Design review of a minibinder against an Asticcacaulis WYL domain-containing protein

The starting design was a 63-residue helical minibinder that sat with its second and third helices against loops of the target, a WYL domain-containing protein from Asticcacaulis.

Starting design: SIAEVIRELRRLIKENGYILEEDDRESALEHIEKMKKGEMSEREARDFLENFRSFLEELRAAQ

Target, possibly one domain of the full protein: MKNPDFNRSAPKPVAIARKNPTQVAKNRELALEALKGKVALNLTYEGTAIVAEVHTIGQTKTFRPAMLAFVNDAFRVLYFDEAFDVALSDTVSSAPREGFKAHARDFRKFDAVA

Co-folded model of the target and the binder:
């Protein structure tokens, strides 16, 4: 394992994710494909495997590429430069979920909206 | 230091004006103003600078 974690708190992976802009672009494309295809997105985020229902793809007010996704009954902003093992899921996405736009306040650019 | 971050951000905005849209410039300048007002920690300011650099790299690659 390339980055073993001695506890559940993984190191902030900013340097790892930001060293691969090709991977950031690929993560964004997979999220767009999931959004269009109405399937969830599988990814590892902050050391945890999650299943995300994509709702918004864009860039936050601090210039970071990100998505708004529904994960474990809550909306979260997930940064593509911190997303690993990103792949389309076999799980159907229930996006768009009502009221999701109120959770996208941190976005300044919108590349896609569910 | 925050002053160094502000100086570097201004340099990047000037040198890359040809690929920046108006809302890109406005968003960056807004955060510079927050830094000047003490509304951002040095760590937050340096994170912002790194995000802005990555954004510029993405814009250049899209040329």
């Amino acid at each position: 394992m390339k980055n073993p974690d001695f506890n559940r708190s993984a190191p902030k992976p900013v340097a790892i994710a930001r060293k691969n802009p090709t991977q950031v672009a690929k993560n964004r494309e997979l999220a767009l494909e999931a959004l269009k295809g109405k399937v969830a997105l599988n990814l590892t985020y902050e050391g945890t495997a999650i299943v995300a229902e994509v709702h918004t793809i864009g860039q936050t007010k601090t210039f970071r590429p990100a998505m708004l996704a529904f994960v474990n009954d809550a909306f979260r902003v997930l940064y593509f430069d911190e997303a690993f093992d990103v792949a389309l899921s076999d799980t159907v996405s229930s996006a768009p979920r009502e009221g999701f736009k109120a959770h996208a306040r941190d976005f300044r650019k919108f590349d896609a909206v569910a | 230091s925050i002053a160094e971050v502000i100086r570097e951000l201004r340099r990047l905005i000037k040198e890359n004006g040809y690929i920046l849209e108006e809302d890109d410039r406005e968003s960056a300048l807004e955060h510079i103003e927050k830094m000047k007002k003490g509304e951002m920690s040095e760590r937050e300011a340096r994170d912002f600078l790194e995000n802005f650099r990555s954004f510029l790299e993405e814009l250049r690659a899209a040329q």

The binder's Ser27, Ala28, Phe48, Asn51, Phe52 and Phe55 surrounded target Phe63. Beside them, its Glu21, Asp23 and Asp24 formed salt bridges with target Lys109, and both aspartates also paired with target Arg108.

Structures and binding effects alike were computed with a model, not measured. Each candidate was made by swaps in the reference, the best binder up to that point, and compared with it. Residues belong to the binder unless assigned to the target.

1. The first candidate had tryptophan in place of Asp23, glutamate in place of Ser54 and tyrosine in place of Glu58. Asp23 had paired with target Arg108 and Lys109, Ser54 had no stable partner, and Glu58 had grazed target Arg28 and Pro65. It scored far below the starting design and could not be placed reliably. Trading a paired charge for a bulky ring may have contributed.

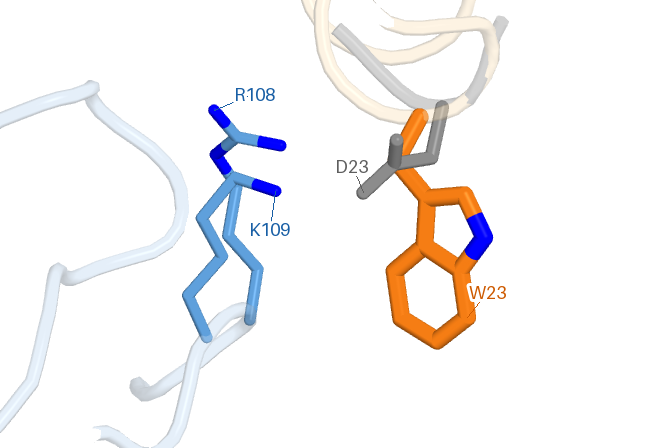
Tryptophan (orange) in place of Asp23 (gray), overlaid on the reference pose beside target Arg108 and Lys109 (blue). These views use one predicted model apiece and draw its polar contacts as dashes; some don't hold up in repeat predictions, and the text doesn't count them.

2. Serine in place of Asp23 and aspartate in place of Ser27 moved a negative charge one turn along helix 2. Asp23 had bridged to target Arg108 and Lys109, while Ser27 had rested against target Phe63. The pair was predicted to improve binding and was carried forward. Asp27 kept the ring contact and added a salt bridge to target Arg108, which Ser23 only brushed. The charge was probably better placed at 27, where one side chain could serve both partners.

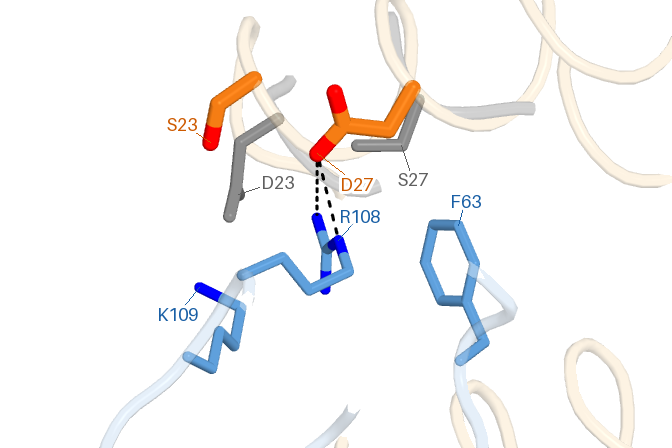
Aspartate in place of Ser27 and serine in place of Asp23, with target Phe63, Arg108 and Lys109.

3. Threonine went in place of Asp24, a partner of target Arg108 and Lys109, and tyrosine in place of Asp47, which had paired with target Arg18 from helix 3. The candidate came out far behind in the prediction, with no dependable pose. Both swaps removed an acid facing a basic residue, a plausible cost on such a positively charged site.

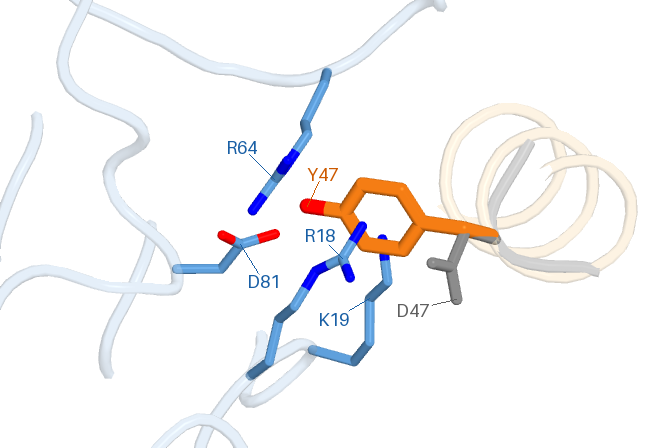
Tyrosine in place of Asp47, overlaid near target Arg18, Lys19, Arg64 and Asp81.

4. This candidate carried serine in place of Asp27, aspartate in place of Glu50, serine in place of Phe52 and tryptophan in place of Phe55. Glu50 had skimmed target Lys19. The others had all touched target Phe63, with Asp27 also reaching target Arg108, and Phe55 target Gln59 and Lys109. The set was expected to reduce affinity sharply. No trustworthy pose emerged, perhaps because shrinking one wall of the pocket and enlarging another spoiled its shape.

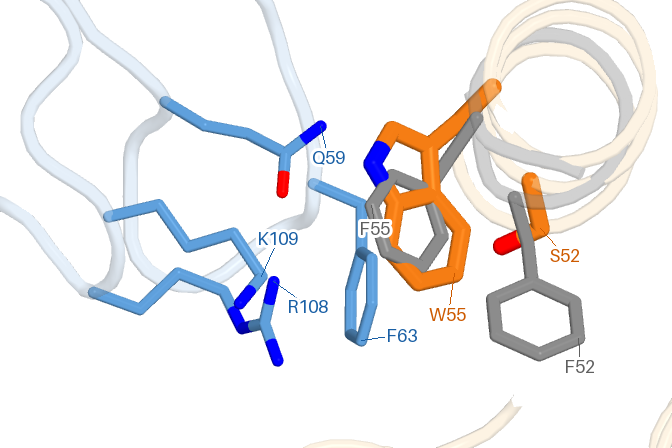
Tryptophan in place of Phe55 and serine in place of Phe52, overlaid near target Gln59, Phe63 and Lys109.

5. Lysine in place of Ala28 came with asparagine in place of Glu50. The alanine had lain against target Phe63, and the glutamate had just reached target Lys19. The result scored far below the reference, and its position on the target was uncertain. A long, charged side chain probably fitted poorly where a methyl group had met the ring, although that swap was not tested alone.

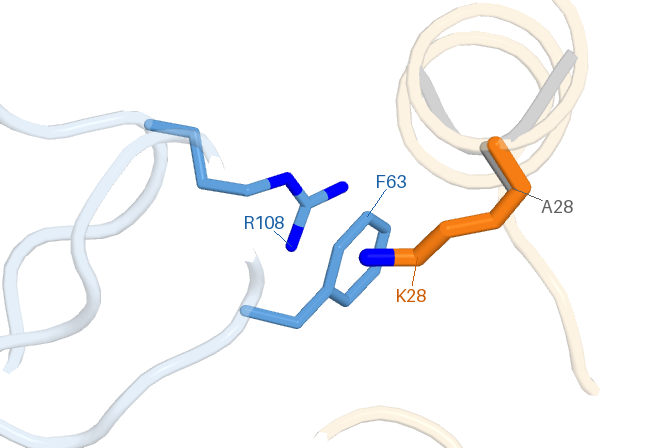
Lysine in place of Ala28, overlaid near target Phe63 and Arg108.

6. Tyrosine in place of Asp27 and asparagine in place of Phe55 changed two neighbors of target Phe63. Asp27 had also paired with target Arg108, and Phe55 had met target Gln59 and Lys109. The swaps were predicted to impair binding severely, leaving no reliable pose. The missing charge, the missing aromatic surface or both could have been responsible.

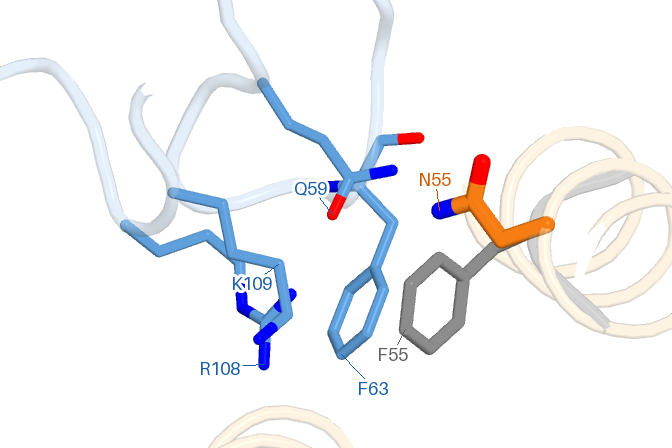
Asparagine in place of Phe55, overlaid near target Gln59, Phe63 and Lys109.

7. Methionine was put in place of Glu21, the loop residue paired with target Lys109, and aspartate in place of Asn51. That asparagine had hydrogen-bonded to the backbone of target Thr62 and leaned on target Phe63 and Arg64. The prediction put this candidate far behind and gave it no settled placement. Methionine cannot form a salt bridge and aspartate lacks the amide's hydrogen-bond donor, so either swap might have hurt.

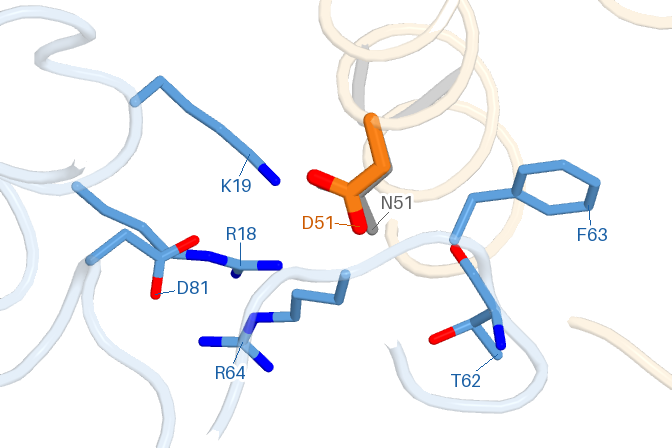
Aspartate in place of Asn51, overlaid near target Arg18, Thr62, Phe63 and Arg64.

8. Helix 3 received tyrosine in place of both Phe48 and Phe55, and valine in place of Phe52. All three rings had bordered target Phe63, with Phe48 also on target Thr62 and Phe55 on target Gln59 and Lys109. The candidate scored far below the reference and could not be positioned with confidence. Valine may have left a gap, while the added hydroxyls may have lacked room or partners.

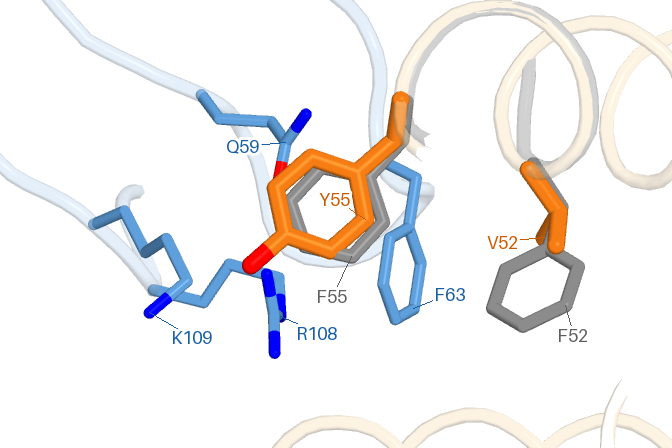
Tyrosine in place of Phe55 and valine in place of Phe52, overlaid near target Gln59 and Phe63.

9. The same three rings around target Phe63 were changed again, with leucine in place of Phe48, valine in place of Phe52 and aspartate in place of Phe55. Aspartate also went in place of Glu50, at the edge of target Lys19. This combination was expected to reduce affinity greatly. Its pose was unresolved, but removing the rings probably dismantled much of the pocket.

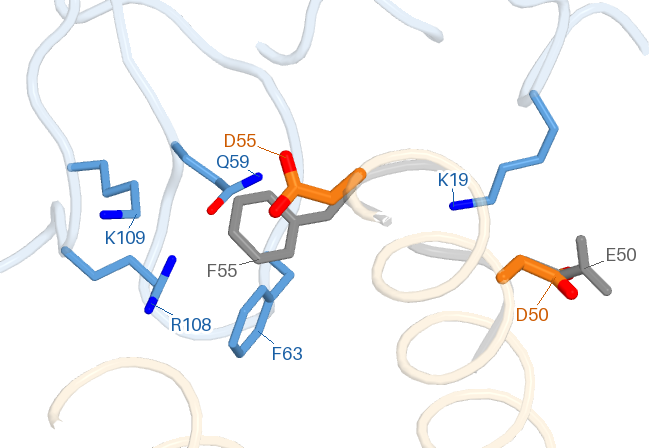
Aspartate in place of both Phe55 and Glu50, overlaid near target Lys19, Gln59 and Phe63.

10. Aspartate in place of Asn51 was paired with leucine in place of Phe52. Both old residues had touched target Phe63, and Asn51 had bonded to the backbone of target Thr62. The candidate came out behind in the prediction. Asp51 gained salt bridges to target Arg18 and Lys19, but lost the backbone bond and ring contact and sat near the like charge of target Asp81. Leu52 still met target Phe63, while Phe55 left target Lys109. The new charge pairs apparently did not repay these losses.

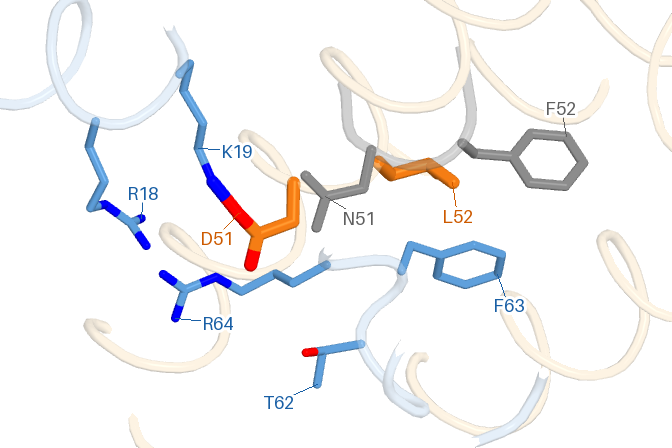
Aspartate in place of Asn51 and leucine in place of Phe52, with target Arg18, Lys19, Thr62 and Phe63.

11. Leucine went in place of His31, threonine in place of Ser41 and histidine in place of Phe55. His31 in helix 2 had touched target Thr62, the loop residue Ser41 had no lasting contact, and Phe55 had met target Gln59, Phe63 and Lys109. The candidate scored above the reference and replaced it. Leu31 reached both target Thr62 and Phe63, and His55 hydrogen-bonded to target Gln59 while keeping the other two contacts. Asp24 also settled against target Phe63, and Asp27 against target Arg108. A fuller nonpolar lining and a ring able to hydrogen-bond were both plausible causes.

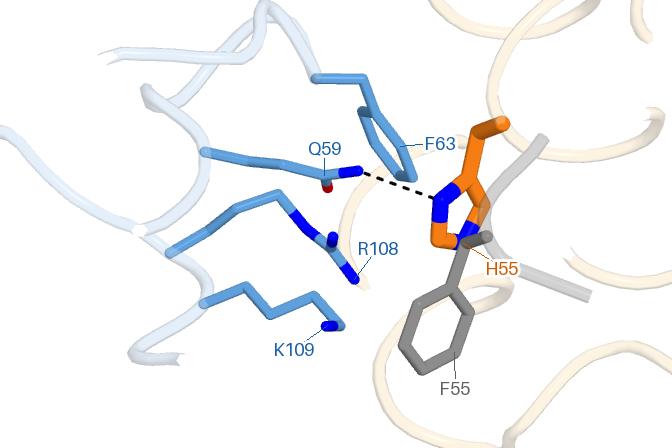
Histidine in place of Phe55, with target Gln59, Phe63, Arg108 and Lys109.

12. The swaps were histidine in place of Asp27, isoleucine in place of Glu50, and threonine in place of both Arg43 and His55. Asp27 and His55 had flanked target Phe63 and bonded to target Arg108 and Gln59, respectively. Glu50 had grazed target Arg18, and Arg43 had no regular partner. Binding was predicted to be greatly impaired, and no firm pose was found. The changes at 27 and 55 seemed the likeliest causes, since both residues had combined packing with a polar bond.

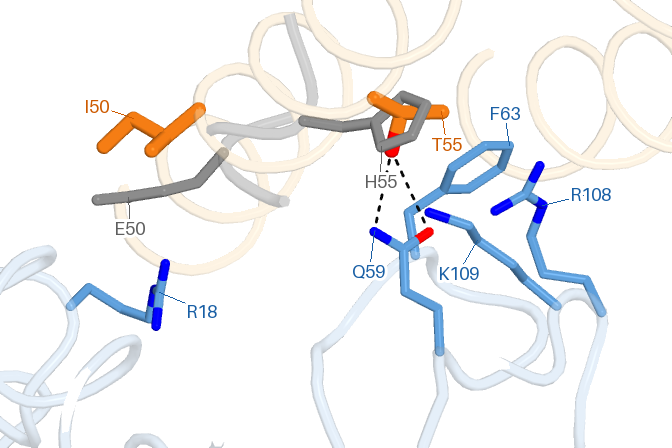
Threonine in place of His55 and isoleucine in place of Glu50, with target Arg18, Gln59 and Phe63.

13. Glutamate in place of both Lys34 and Asp47, with asparagine in place of Ser54, altered helical positions that had no persistent target contact in this reference. The candidate scored about level with it and was not kept. Only Asn54 reached the target, lightly touching its Arg18, which suggested that these swaps lay too far out to matter much.

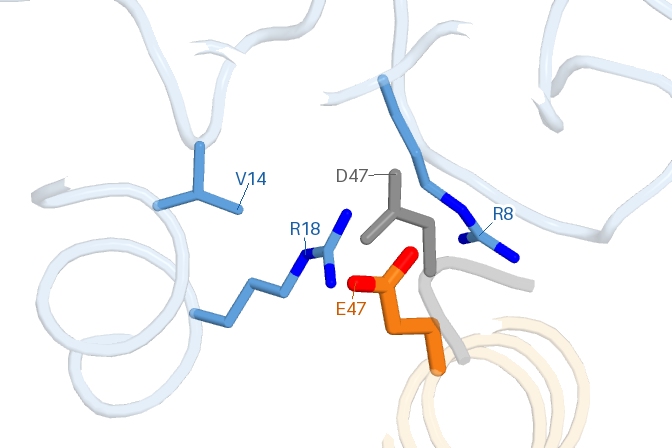
Glutamate in place of Asp47, with target Arg8, Val14 and Arg18.

14. Glycine went in place of both Asp24 and Ala28, and glutamine in place of Glu50. The first two had pressed on target Phe63, Asp24 had also paired with target Arg108, and Glu50 had brushed target Arg18. In the prediction the candidate fell far behind. The glycines scarcely reached the target and Gln50 made no stable contact, although Glu21 and Ser23 gained bonds to target Arg108 and His55 leaned on target Gln59. Glycine probably stripped away packing surface and may have loosened helix 2.

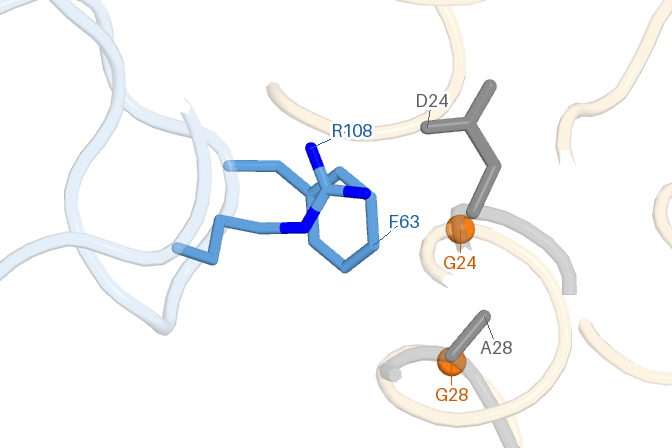
Glycine in place of both Asp24 and Ala28, with target Phe63 and Arg108.

15. Lysine in place of Arg43, which had no steady partner, accompanied tyrosine in place of Phe48, which had rested on target Thr62 and Phe63. The pair was expected to reduce affinity substantially. Tyr48 kept both contacts and Lys43 made none, but the binder shifted. Asp24 and Asp27 came off target Phe63, Asp27 turned to target Lys61, and Asn51 bonded to target Arg18. The added hydroxyl may have been hard to accommodate in the earlier arrangement.

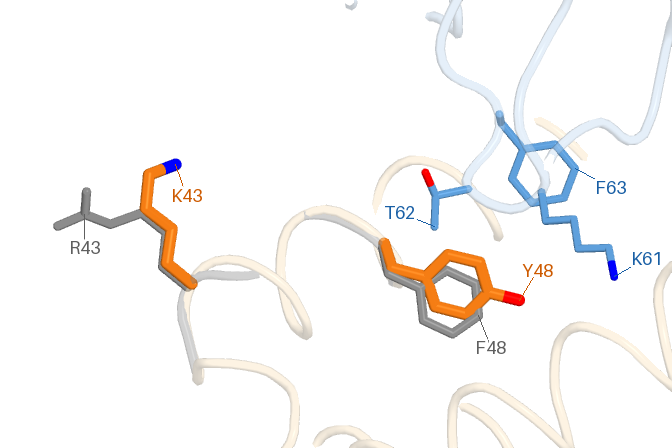
Tyrosine in place of Phe48 and lysine in place of Arg43, with the earlier binder superimposed, near target Lys61, Thr62 and Phe63.

16. This candidate had arginine in place of Ser23, tryptophan in place of Phe48 and aspartate in place of Glu50. Phe48 had lain on target Thr62 and Phe63, while Ser23 had skimmed target Arg108 and Glu50 target Arg18. It scored below the reference. Arg23 bonded to the backbone of target Arg108, Trp48 retained both contacts and Asp50 grazed target Lys19, but Asp24 left target Phe63. As with tyrosine, a larger side chain at 48 may have disturbed the fit across the pocket.

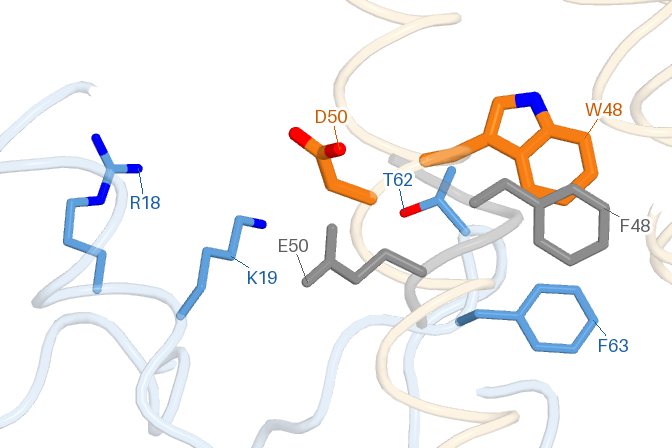
Tryptophan in place of Phe48 and aspartate in place of Glu50, with target Arg18, Lys19, Thr62 and Phe63.

17. Aspartate in place of Glu4 in helix 1 and proline in place of Glu26 in helix 2 joined glutamate in place of Asp47 and asparagine in place of Ser54. None of the old residues had held a stable target contact. The candidate came out ahead in the prediction and became the reference. Asn54 only brushed target Pro21 and the other three made no lasting contact, but Glu21 gained a salt bridge to target Lys109 and Ser23 a hydrogen bond to target Arg108. The swapped residues' own contacts did not explain the gain. Proline may have adjusted the start of helix 2, though no candidate isolated it.

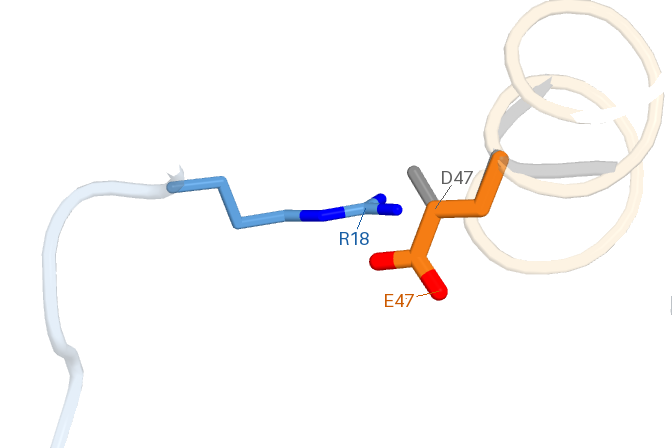
Glutamate in place of Asp47, with the earlier binder superimposed, near target Arg18.

18. Tyrosine in place of Asp27 came with glutamine in place of His55. Besides touching target Phe63, Asp27 had paired with target Arg108, and His55 had engaged target Gln59 and Lys109. The swaps were predicted to impair binding heavily. In a shifted pose, Tyr27 bonded to the backbone of target Lys61 and lay against target Phe63 and Arg108, while Gln55 kept only target Phe63. Ala28 lost that ring, and Leu31 lost target Thr62. New polar bonds from Ser23 and Asp24 apparently could not offset the disturbed pocket.

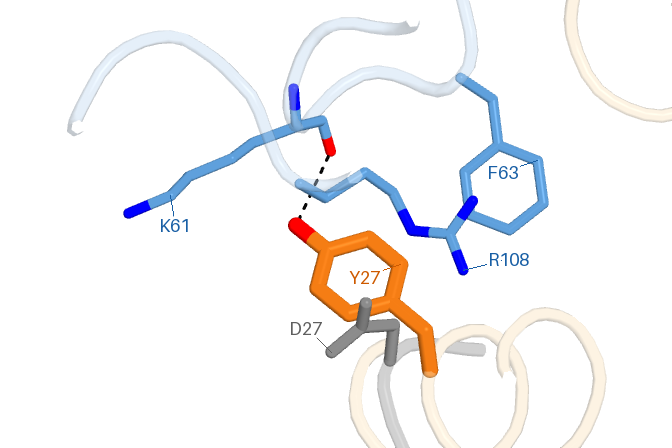
Tyrosine in place of Asp27, with target Lys61, Phe63 and Arg108.

19. Proline went in place of Glu47, which had no consistent target contact, and aspartate in place of Glu50, which had just reached target Arg18. The candidate scored below the reference. Pro47 grazed target Arg18, and Asp50 had no stable partner. These small contact changes explained little, but both new residues suit a helix less well than glutamate and may have destabilized helix 3.

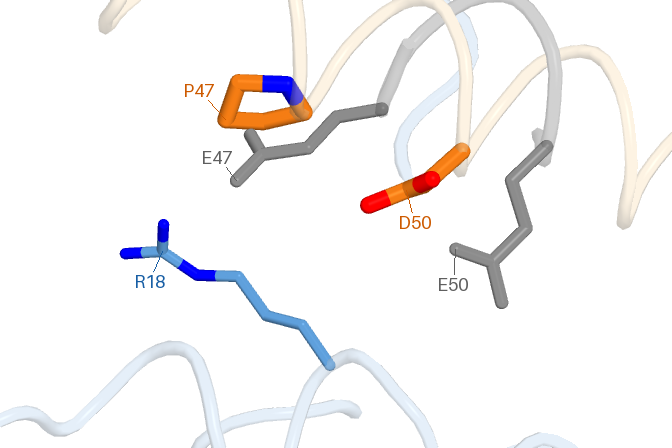
Aspartate in place of Glu50 and proline in place of Glu47, with target Arg18.

Candidate 17 was the best overall and scored far above the starting design. It combined the swaps of candidates 2, 11 and 17: Asp4, Ser23, Pro26, Asp27, Leu31, Thr41, Glu47, Asn54 and His55.

Final design: SIADVIRELRRLIKENGYILEESDRPDALELIEKMKKGEMTEREAREFLENFRNHLEELRAAQ

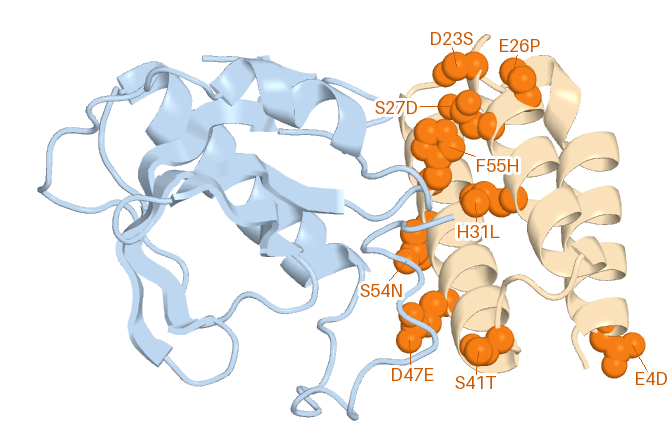
The final complex, with the target pale blue, the binder pale orange and side chains that differ from the start as orange spheres.

Above all, the predictions favored a snug pocket around target Phe63. In the confidently modelled final interface, it was lined by a small alanine at 28, a nonpolar leucine at 31 and phenylalanines at 48 and 52. Its rim favored side chains that both packed and hydrogen-bonded: a neutral asparagine at 51 for the backbone of target Thr62, and histidine at 55 for target Gln59. Acids at 21, 24 and 27, supported by Ser23, matched the positive patch of target Arg108 and Lys109.

The predictions disfavored candidates that removed those acids, enlarged Phe48, shrank Phe52, charged position 51, dropped the ring at 55, or put glycine or lysine at 28. New salt bridges or hydrogen bonds did not compensate when pocket contacts were lost. Proline appeared in a favored candidate at 26 and a disfavored one at 47, so its location probably mattered. Because every candidate combined several swaps, these preferences for single positions remained inferences.